# A nanobody against a Bacillaceae thioredoxin

The binder covered a patch of loops and helices on the thiol reductase thioredoxin from Bacillaceae. The patch included the cysteine-bearing active-site loop, a helical stretch presenting asparagine, tyrosine and arginine, and a second loop with backbone available for hydrogen bonding.

Target sequence: MNEWTREKLLEEIEGEETLSVVYFYTPMCGTCGLASKMLNITKELFPNLVFGQIDVNYARELALKWEIESVPCVIVFYKGKLLEKKYALQSVEHLYHWFNELQSKIN

Starting nanobody: QVKLEESGGGSVQAGGSLRLSCAASGHIYRILIMGWFRQVPGKEREGVARIKAADGSTWYADSVRDRFTISQDNAKNTVYLQMNSLKLEDTAIYYCTLDYYRSSTDQDVKLVWGQGTQVTVSS

In silico complex, binder last:
Amino acid sequence: MNEWTREKLLEEIEGEETLSVVYFYTPMCGTCGLASKMLNITKELFPNLVFGQIDVNYARELALKWEIESVPCVIVFYKGKLLEKKYALQSVEHLYHWFNELQSKIN
Amino acid sequence: QVKLEESGGGSVQAGGSLRLSCAASGHIYRILIMGWFRQVPGKEREGVARIKAADGSTWYADSVRDRFTISQDNAKNTVYLQMNSLKLEDTAIYYCTLDYYRSSTDQDVKLVWGQGTQVTVSS
């Protein structure tokens, strides 16, 4: 996944054609590496979605706005609005079903 | 429930100095990062400084680099912000932040904000 600046993140979540999947982490987080690996695998199954990641401490004020209480955290945006937020990323299979479900909600 | 208590705020003339403190209390297994944000009224919070507990590495916003110094006392779960050569534009509410593990079995890093302390710089 591409590493985003705060500014790039704000630009990419405004996309009107598809979902934007944003992965929030911190470098010292042991489980954040696993979450990143699962998301990188899953994104290959969704070439039409936008995926990015950011160290939460570069966007801590956005974390306050979106009520992010812990990392790893994944937020899915549609047209600049928070659609859903998840903390527990259990498997590639769970992520696959989750993104399919969200795509059906915007149709 | 972890709480952050900021202290050391107040009023000072431009060119002066202040030292902020922030103590973390509650059930903490391991502190990862402590830091400071500030908010000027009517604007969004902006990052000021942070320190990684494990190796002491620091980050500073460009607007405060070389004037502010972040430091830590790991034995007290406390972070400090030494603010020197203060300017009118440094007037803000300063918020402490904490990234931590609650227990050795936690898979996620918890994120906490302090309640804020006012810093007022006058001419």

Residues are numbered sequentially along each chain, not by an antibody scheme. All structures and changes in binding were computed, and none was measured.

In the starting model, the binder's CDR3 ran along target E69 to V71, with binder V109 and L111 making backbone hydrogen bonds there. Binder D99 formed a salt bridge with target R60, CDR1 touched target M28, and CDR2 met target N57 and Y58. This design was the first baseline, the best design so far on which a mutant was built.

## 1. D108Q+L111F

D108Q+L111F probably impaired binding. In CDR3, Q108 kept the aspartate's hydrogen bond to target S70 and added one to the P72 backbone. F111 gained target I68 and V71 but gave up R60. Binder R50 also lost its packing against target N57 and Y58, as did binder T97 against R60, and these losses may have outweighed the gains. Neither change was kept.

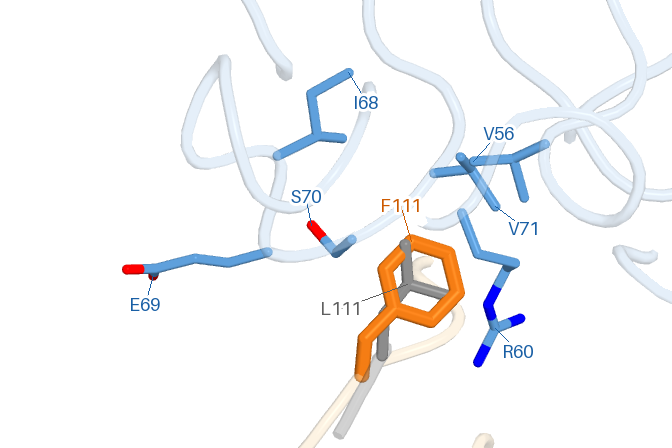
L111F, with the old side chain in gray, the new one in orange, and target V56, R60 and I68 to V71 in blue. Throughout, dashed lines are the polar contacts of just the one model drawn; the text goes by what most predictions agree on, which may be fewer bonds.

## 2. L32F+D99K

The pair L32F+D99K was predicted to fall far short of the baseline. L32 in CDR1 had rested on target M28, while D99 had bonded to target N57 and R60. The mutant could not be placed reliably, so its contacts were unknown. Lysine would turn the attraction to R60 into repulsion, a plausible cause that could not be separated from L32F. The baseline stayed.

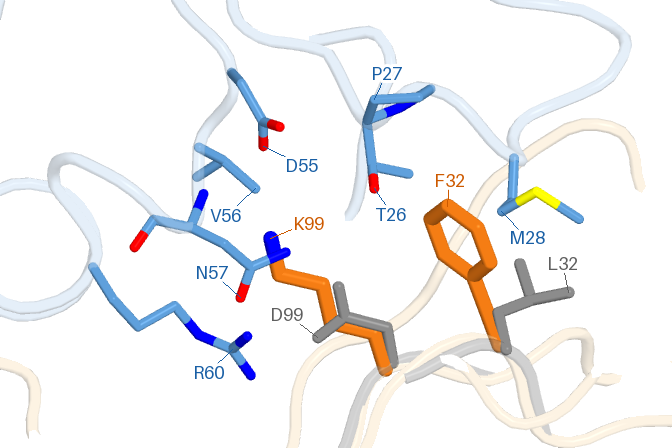
D99K and L32F laid onto the earlier design's pose, near target M28, N57 and R60.

## 3. V109L+L111V

Carrying V109L+L111V, the binder was greatly impaired in predicted binding relative to the baseline. V109 had nestled against target T26 and C29, and L111 against target V56, R60, E69 and S70. No dependable complex emerged, and the pair was dropped. Both residues stayed hydrophobic, so size and branching probably mattered in this part of CDR3.

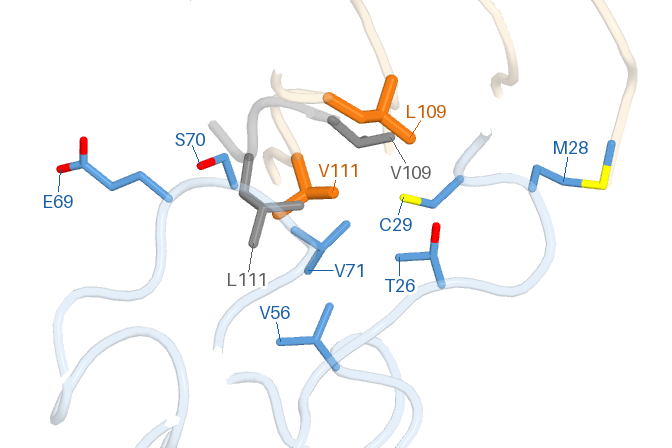
L111V and V109L among target T26, C29, V56 and E69 to V71.

## 4. I33L+D108Q

I33L+D108Q appeared beneficial to binding in the model. I33 in CDR1 had only grazed target T26 and N57, whereas leucine settled against M28, a suitable nonpolar partner. Q108, longer than aspartate, again reached the target's P72 backbone while holding S70. Either contact could have helped, although D108Q had also been part of the unsuccessful mutant 1. Both changes entered the baseline.

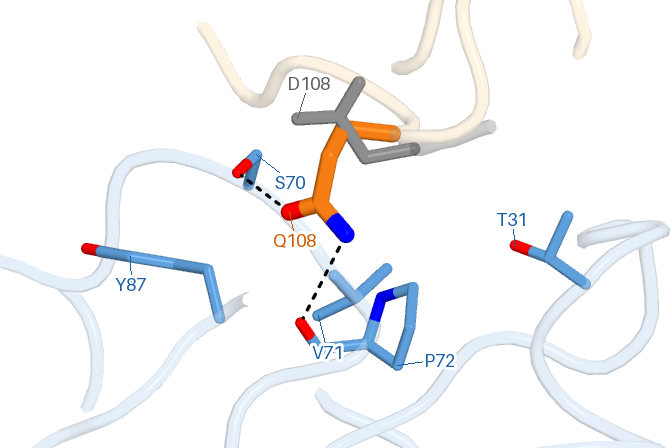
D108Q beside target T31, S70, V71, P72 and Y87.

## 5. T97S+L111F

T97S+L111F was flagged by the prediction as probably much looser than the baseline. T97 had leaned on target R60, but the smaller serine merely brushed N57. F111 reached target I68 and V71, losing R60 and the backbone hydrogen bond to E69. The binder shifted, its L32 leaving target M28 and its F37 moving from target R60 to N57 and Y58, while its R45 approached the like-charged R60. Lost anchoring and repulsion may both have contributed. The pair was discarded.

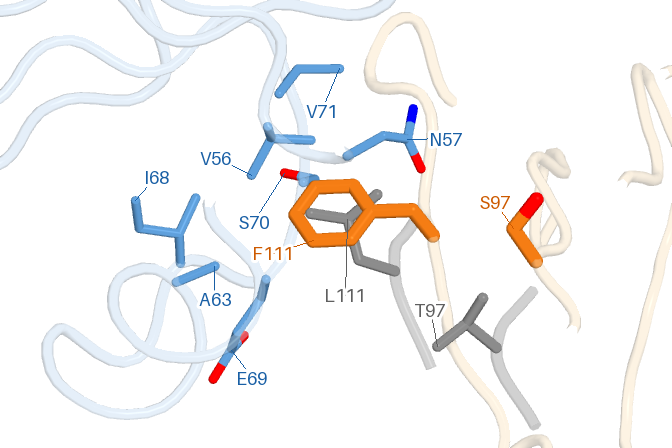
L111F and T97S with target V56, N57, A63 and I68 to V71.

## 6. A54D+K110R

A54D+K110R probably improved binding, according to the model. Position 54 in CDR2 had no lasting target contact before or after. K110 had skimmed target E69 and S70, and arginine, with its broad, flat tip, packed against S70. Binder L32 gained target C29, binder F37 traded target R60 for N57 and Y58, and binder E44 no longer sat near the like-charged target E61. The benefit may therefore have been partly indirect. Both changes were carried forward.

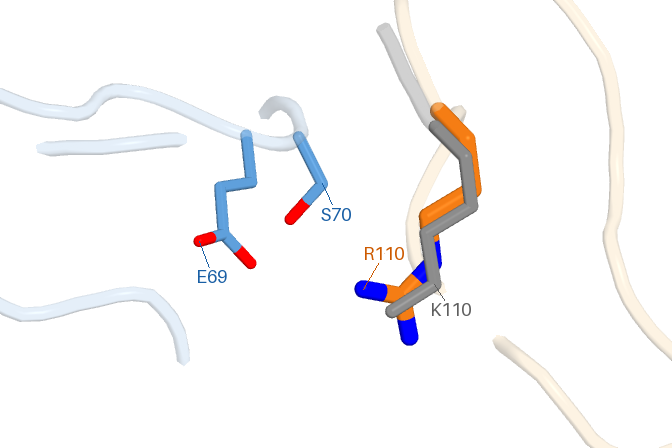
K110R next to target E69 and S70.

## 7. R50K+L111Q

Set against the baseline, R50K+L111Q was predicted to underperform by a wide margin. R50 in CDR2 had by now been lying against target P27 with a salt bridge to D55, and lysine kept neither despite its equal charge. Q111 exchanged leucine's packing on target V56, S70 and V71 for a hydrogen bond to N57. The new polar contact apparently could not repay these losses, and the baseline stood.

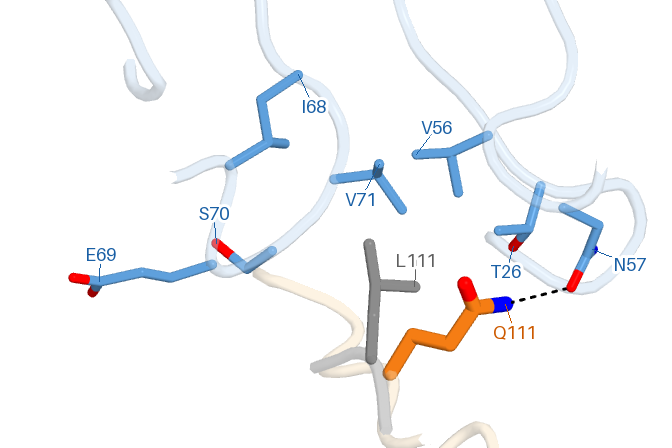
L111Q among target T26, V56, N57 and I68 to V71.

## 8. V109W+R110S

With V109W+R110S, the binder was expected to bind far more weakly than the baseline. V109 had fitted against target T26, C29 and V71 while pairing with the V71 backbone, and R110 had touched target S70. The model found no trustworthy arrangement for the mutant. Tryptophan was plausibly too large for the valine's niche, though losing the arginine may also have hurt. Neither was retained.

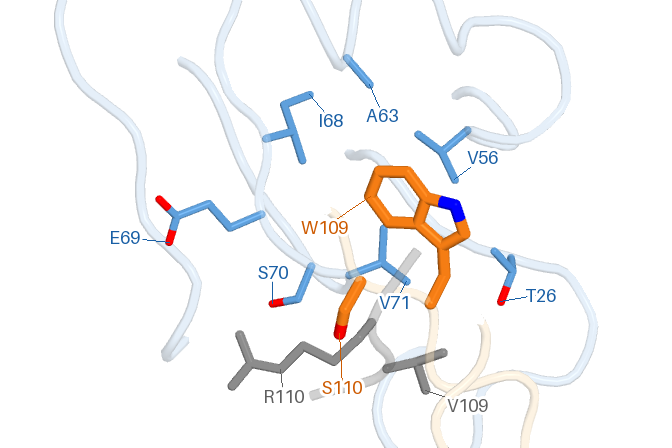
V109W and R110S with target T26, V56 and I68 to V71.

## 9. L32T+L111F

L32T+L111F appeared favorable for predicted binding. L32 had packed against target M28 and C29, while threonine only grazed M28. F111 kept target V56 and S70, released V71, and added A63, I68 and E69. Binder L33 also picked up target P27. The ring seemed to suit this largely nonpolar recess, but it had accompanied losses in mutants 1 and 5, so its value probably depended on the surrounding sequence. This mutant became the baseline.

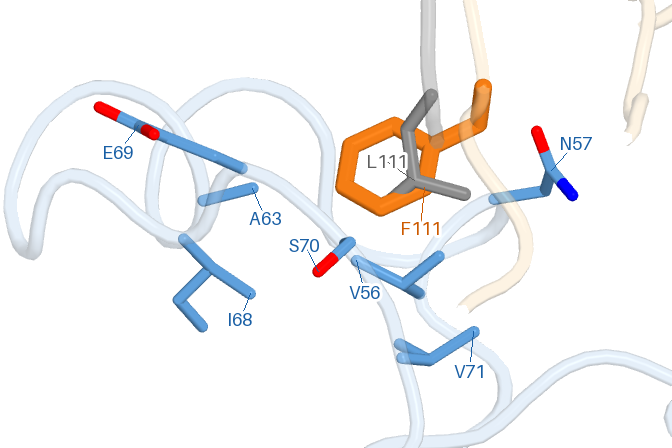
L111F with target V56, N57, A63 and I68 to V71.

## 10. R110L+F111H

The model flagged R110L+F111H as probably far looser than the baseline. Position 110 made only glancing contact with target E69 and S70 in either form. H111 hydrogen-bonded to the target's I68 backbone but lost A63 and S70, suggesting that a smaller, more polar ring filled the recess poorly. Binder W113 also lost its hydrogen bond to target N57. The pair was set aside.

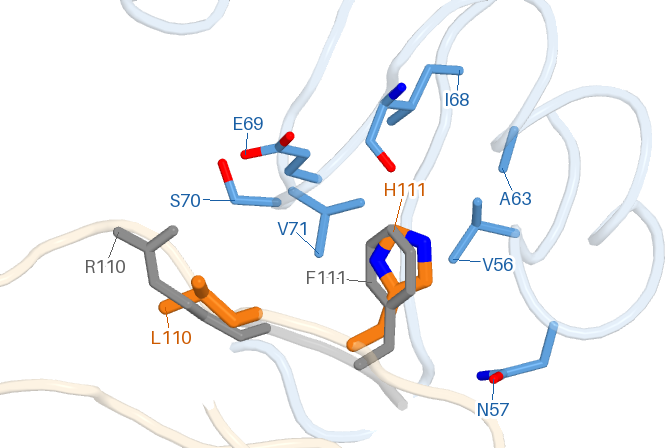
F111H and R110L near target V56, A63 and I68 to V71.

## 11. D54V+T97L

D54V+T97L probably weakened binding, as modelled. D54 had scarcely reached target M28, and valine made no steady contact. T97 had only brushed target N57, whereas the larger leucine packed against R60. The binder moved, with its F37 returning from target N57 and Y58 to R60 and its L33 leaving target P27. The shift may have cost more than the new packing supplied. The baseline was unchanged.

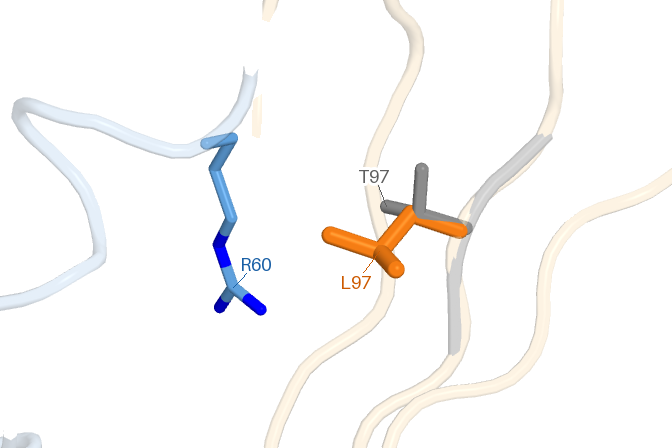
T97L beside target R60, with the old binder laid onto the new pose.

## 12. L33V+Y101R

The set L33V+Y101R stood below the baseline in predicted binding. L33 had spanned target P27 and M28, but the shorter valine reached only M28. Y101 in CDR3 had lightly touched target C29 and G30, and arginine found no stable partner. Thinner coverage of the active-site loop was a likely explanation, and neither change was kept.

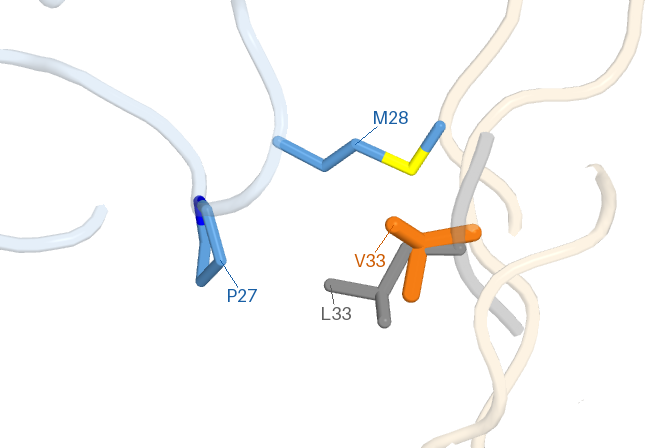
L33V beside target P27 and M28.

## 13. V109G+F111S

Carrying V109G+F111S, the binder was severely impaired in computed binding compared with the baseline. V109 had contacted target C29 and the V71 backbone, and F111 had filled the recess by target V56, A63 and I68. No reliable placement was obtained. The changes stripped nonpolar bulk from both positions, and glycine may also have made the paired backbone too flexible. Both were dropped.

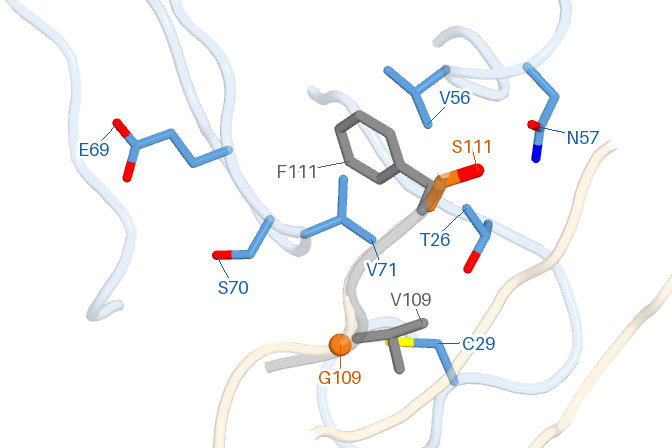
F111S and V109G laid onto the earlier design's pose, near target C29, V56 and E69 to V71.

## 14. D99Y+F111P

D99Y+F111P appeared strongly detrimental to predicted binding. D99 had sat against target T26 and hydrogen-bonded to N57. The mutant's position was too uncertain to assign contacts. Tyrosine may have crowded the aspartate's site, while proline, lacking phenylalanine's reach, may have bent CDR3 away from the target loop. The baseline remained.

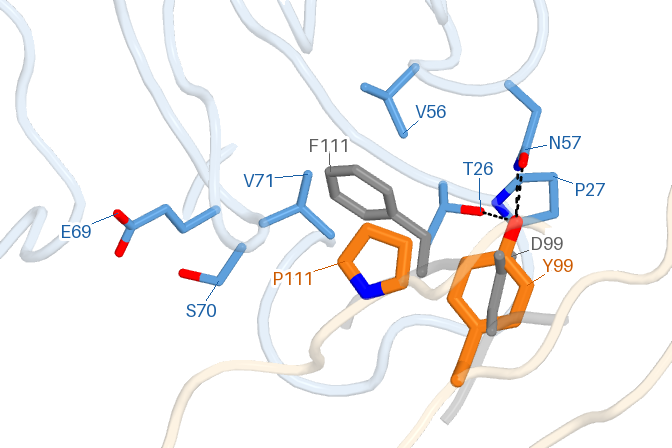
F111P and D99Y with target T26, P27, V56, N57 and E69 to V71.

## 15. T32E+F111N

T32E+F111N was flagged as probably much weaker than the baseline in modelled binding. E32 turned threonine's faint touch on target M28 into packing and bonded to the G30 backbone. N111 kept target V56 but left A63 and I68 to S70 for T26 and N57. It hydrogen-bonded to N57, which binder D99 ceased to do. Vacating the recess likely outweighed the CDR1 gains, and the pair was rejected.

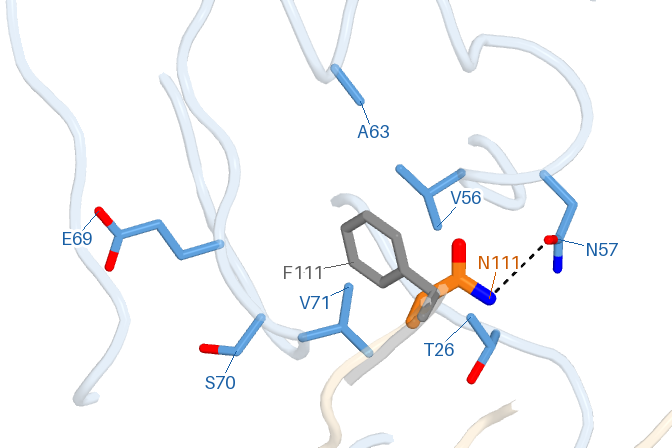
F111N among target T26, V56, N57, A63 and E69 to V71.

## 16. T32R+F111W

T32R+F111W was predicted to impair binding greatly. Unlike threonine, R32 bonded to the backbone of target P27 and M28 and lay against C29. W111 kept most of phenylalanine's partners, exchanging target A63 for V71. These contacts alone did not explain so large a drop. The bulkier residues may have displaced neighbors, since binder L33 lost target P27 and binder D99 lost its bond to target N57. Neither change was adopted.

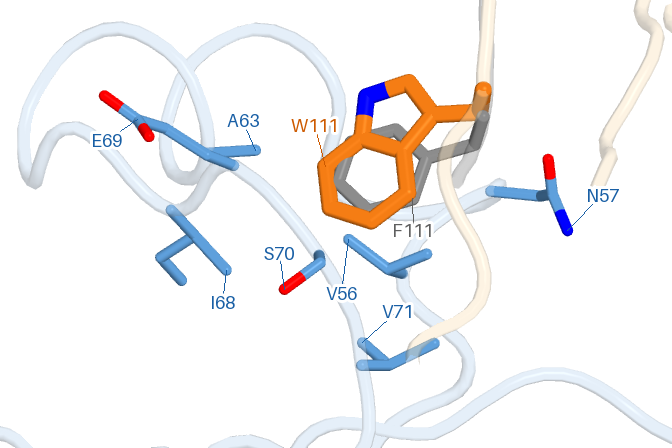
F111W with target V56, N57, A63 and I68 to V71.

## The best design and what the target favored

Mutant 9 was the best overall, carrying L32T+I33L+A54D+D108Q+K110R+L111F relative to the start. Its predicted binding was far better than the starting nanobody's, and its interface was modelled with confidence.

Final sequence: QVKLEESGGGSVQAGGSLRLSCAASGHIYRITLMGWFRQVPGKEREGVARIKADDGSTWYADSVRDRFTISQDNAKNTVYLQMNSLKLEDTAIYYCTLDYYRSSTDQQVRFVWGQGTQVTVSS

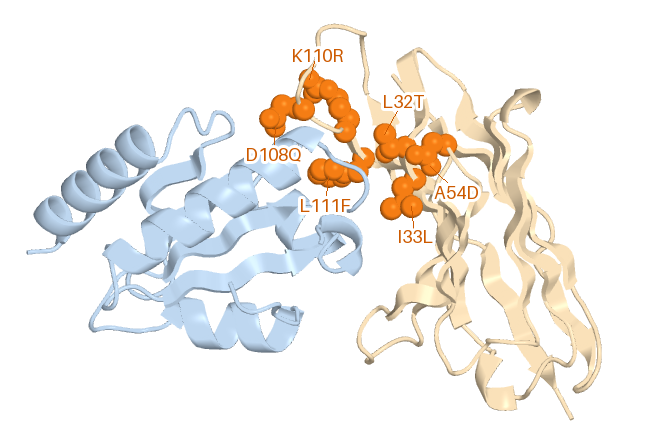
The final complex, with the target in pale blue, the binder in pale orange, and side chains that differ from the start as orange spheres.

Every mutant carried a pair of changes, so preferences at single positions remained inferences. The predictions favored a CDR3 fitted closely along target I68 to P72. It offered a glutamine at 108 long enough to bond to that loop's backbone, a compact valine at 109 against target C29 and paired with V71, and a medium-sized hydrophobic residue at 111. Leucine served there, and phenylalanine did well in the setting where it also reached target A63.

Around that core, the models favored binder L33 across target P27 and M28, binder R50 paired with target D55, and binder D99 bonded to target N57. The framework contributed F37 and W113 against the target's N57 to R60 stretch, and a salt bridge from E44 to target R6.

The predictions argued against enlarging or removing the side chain at binder 109, placing small, polar or oversized residues or proline at 111, and swapping binder D99 or R50 for the residues tried. Extra hydrogen bonds did not rescue mutants that disturbed this core.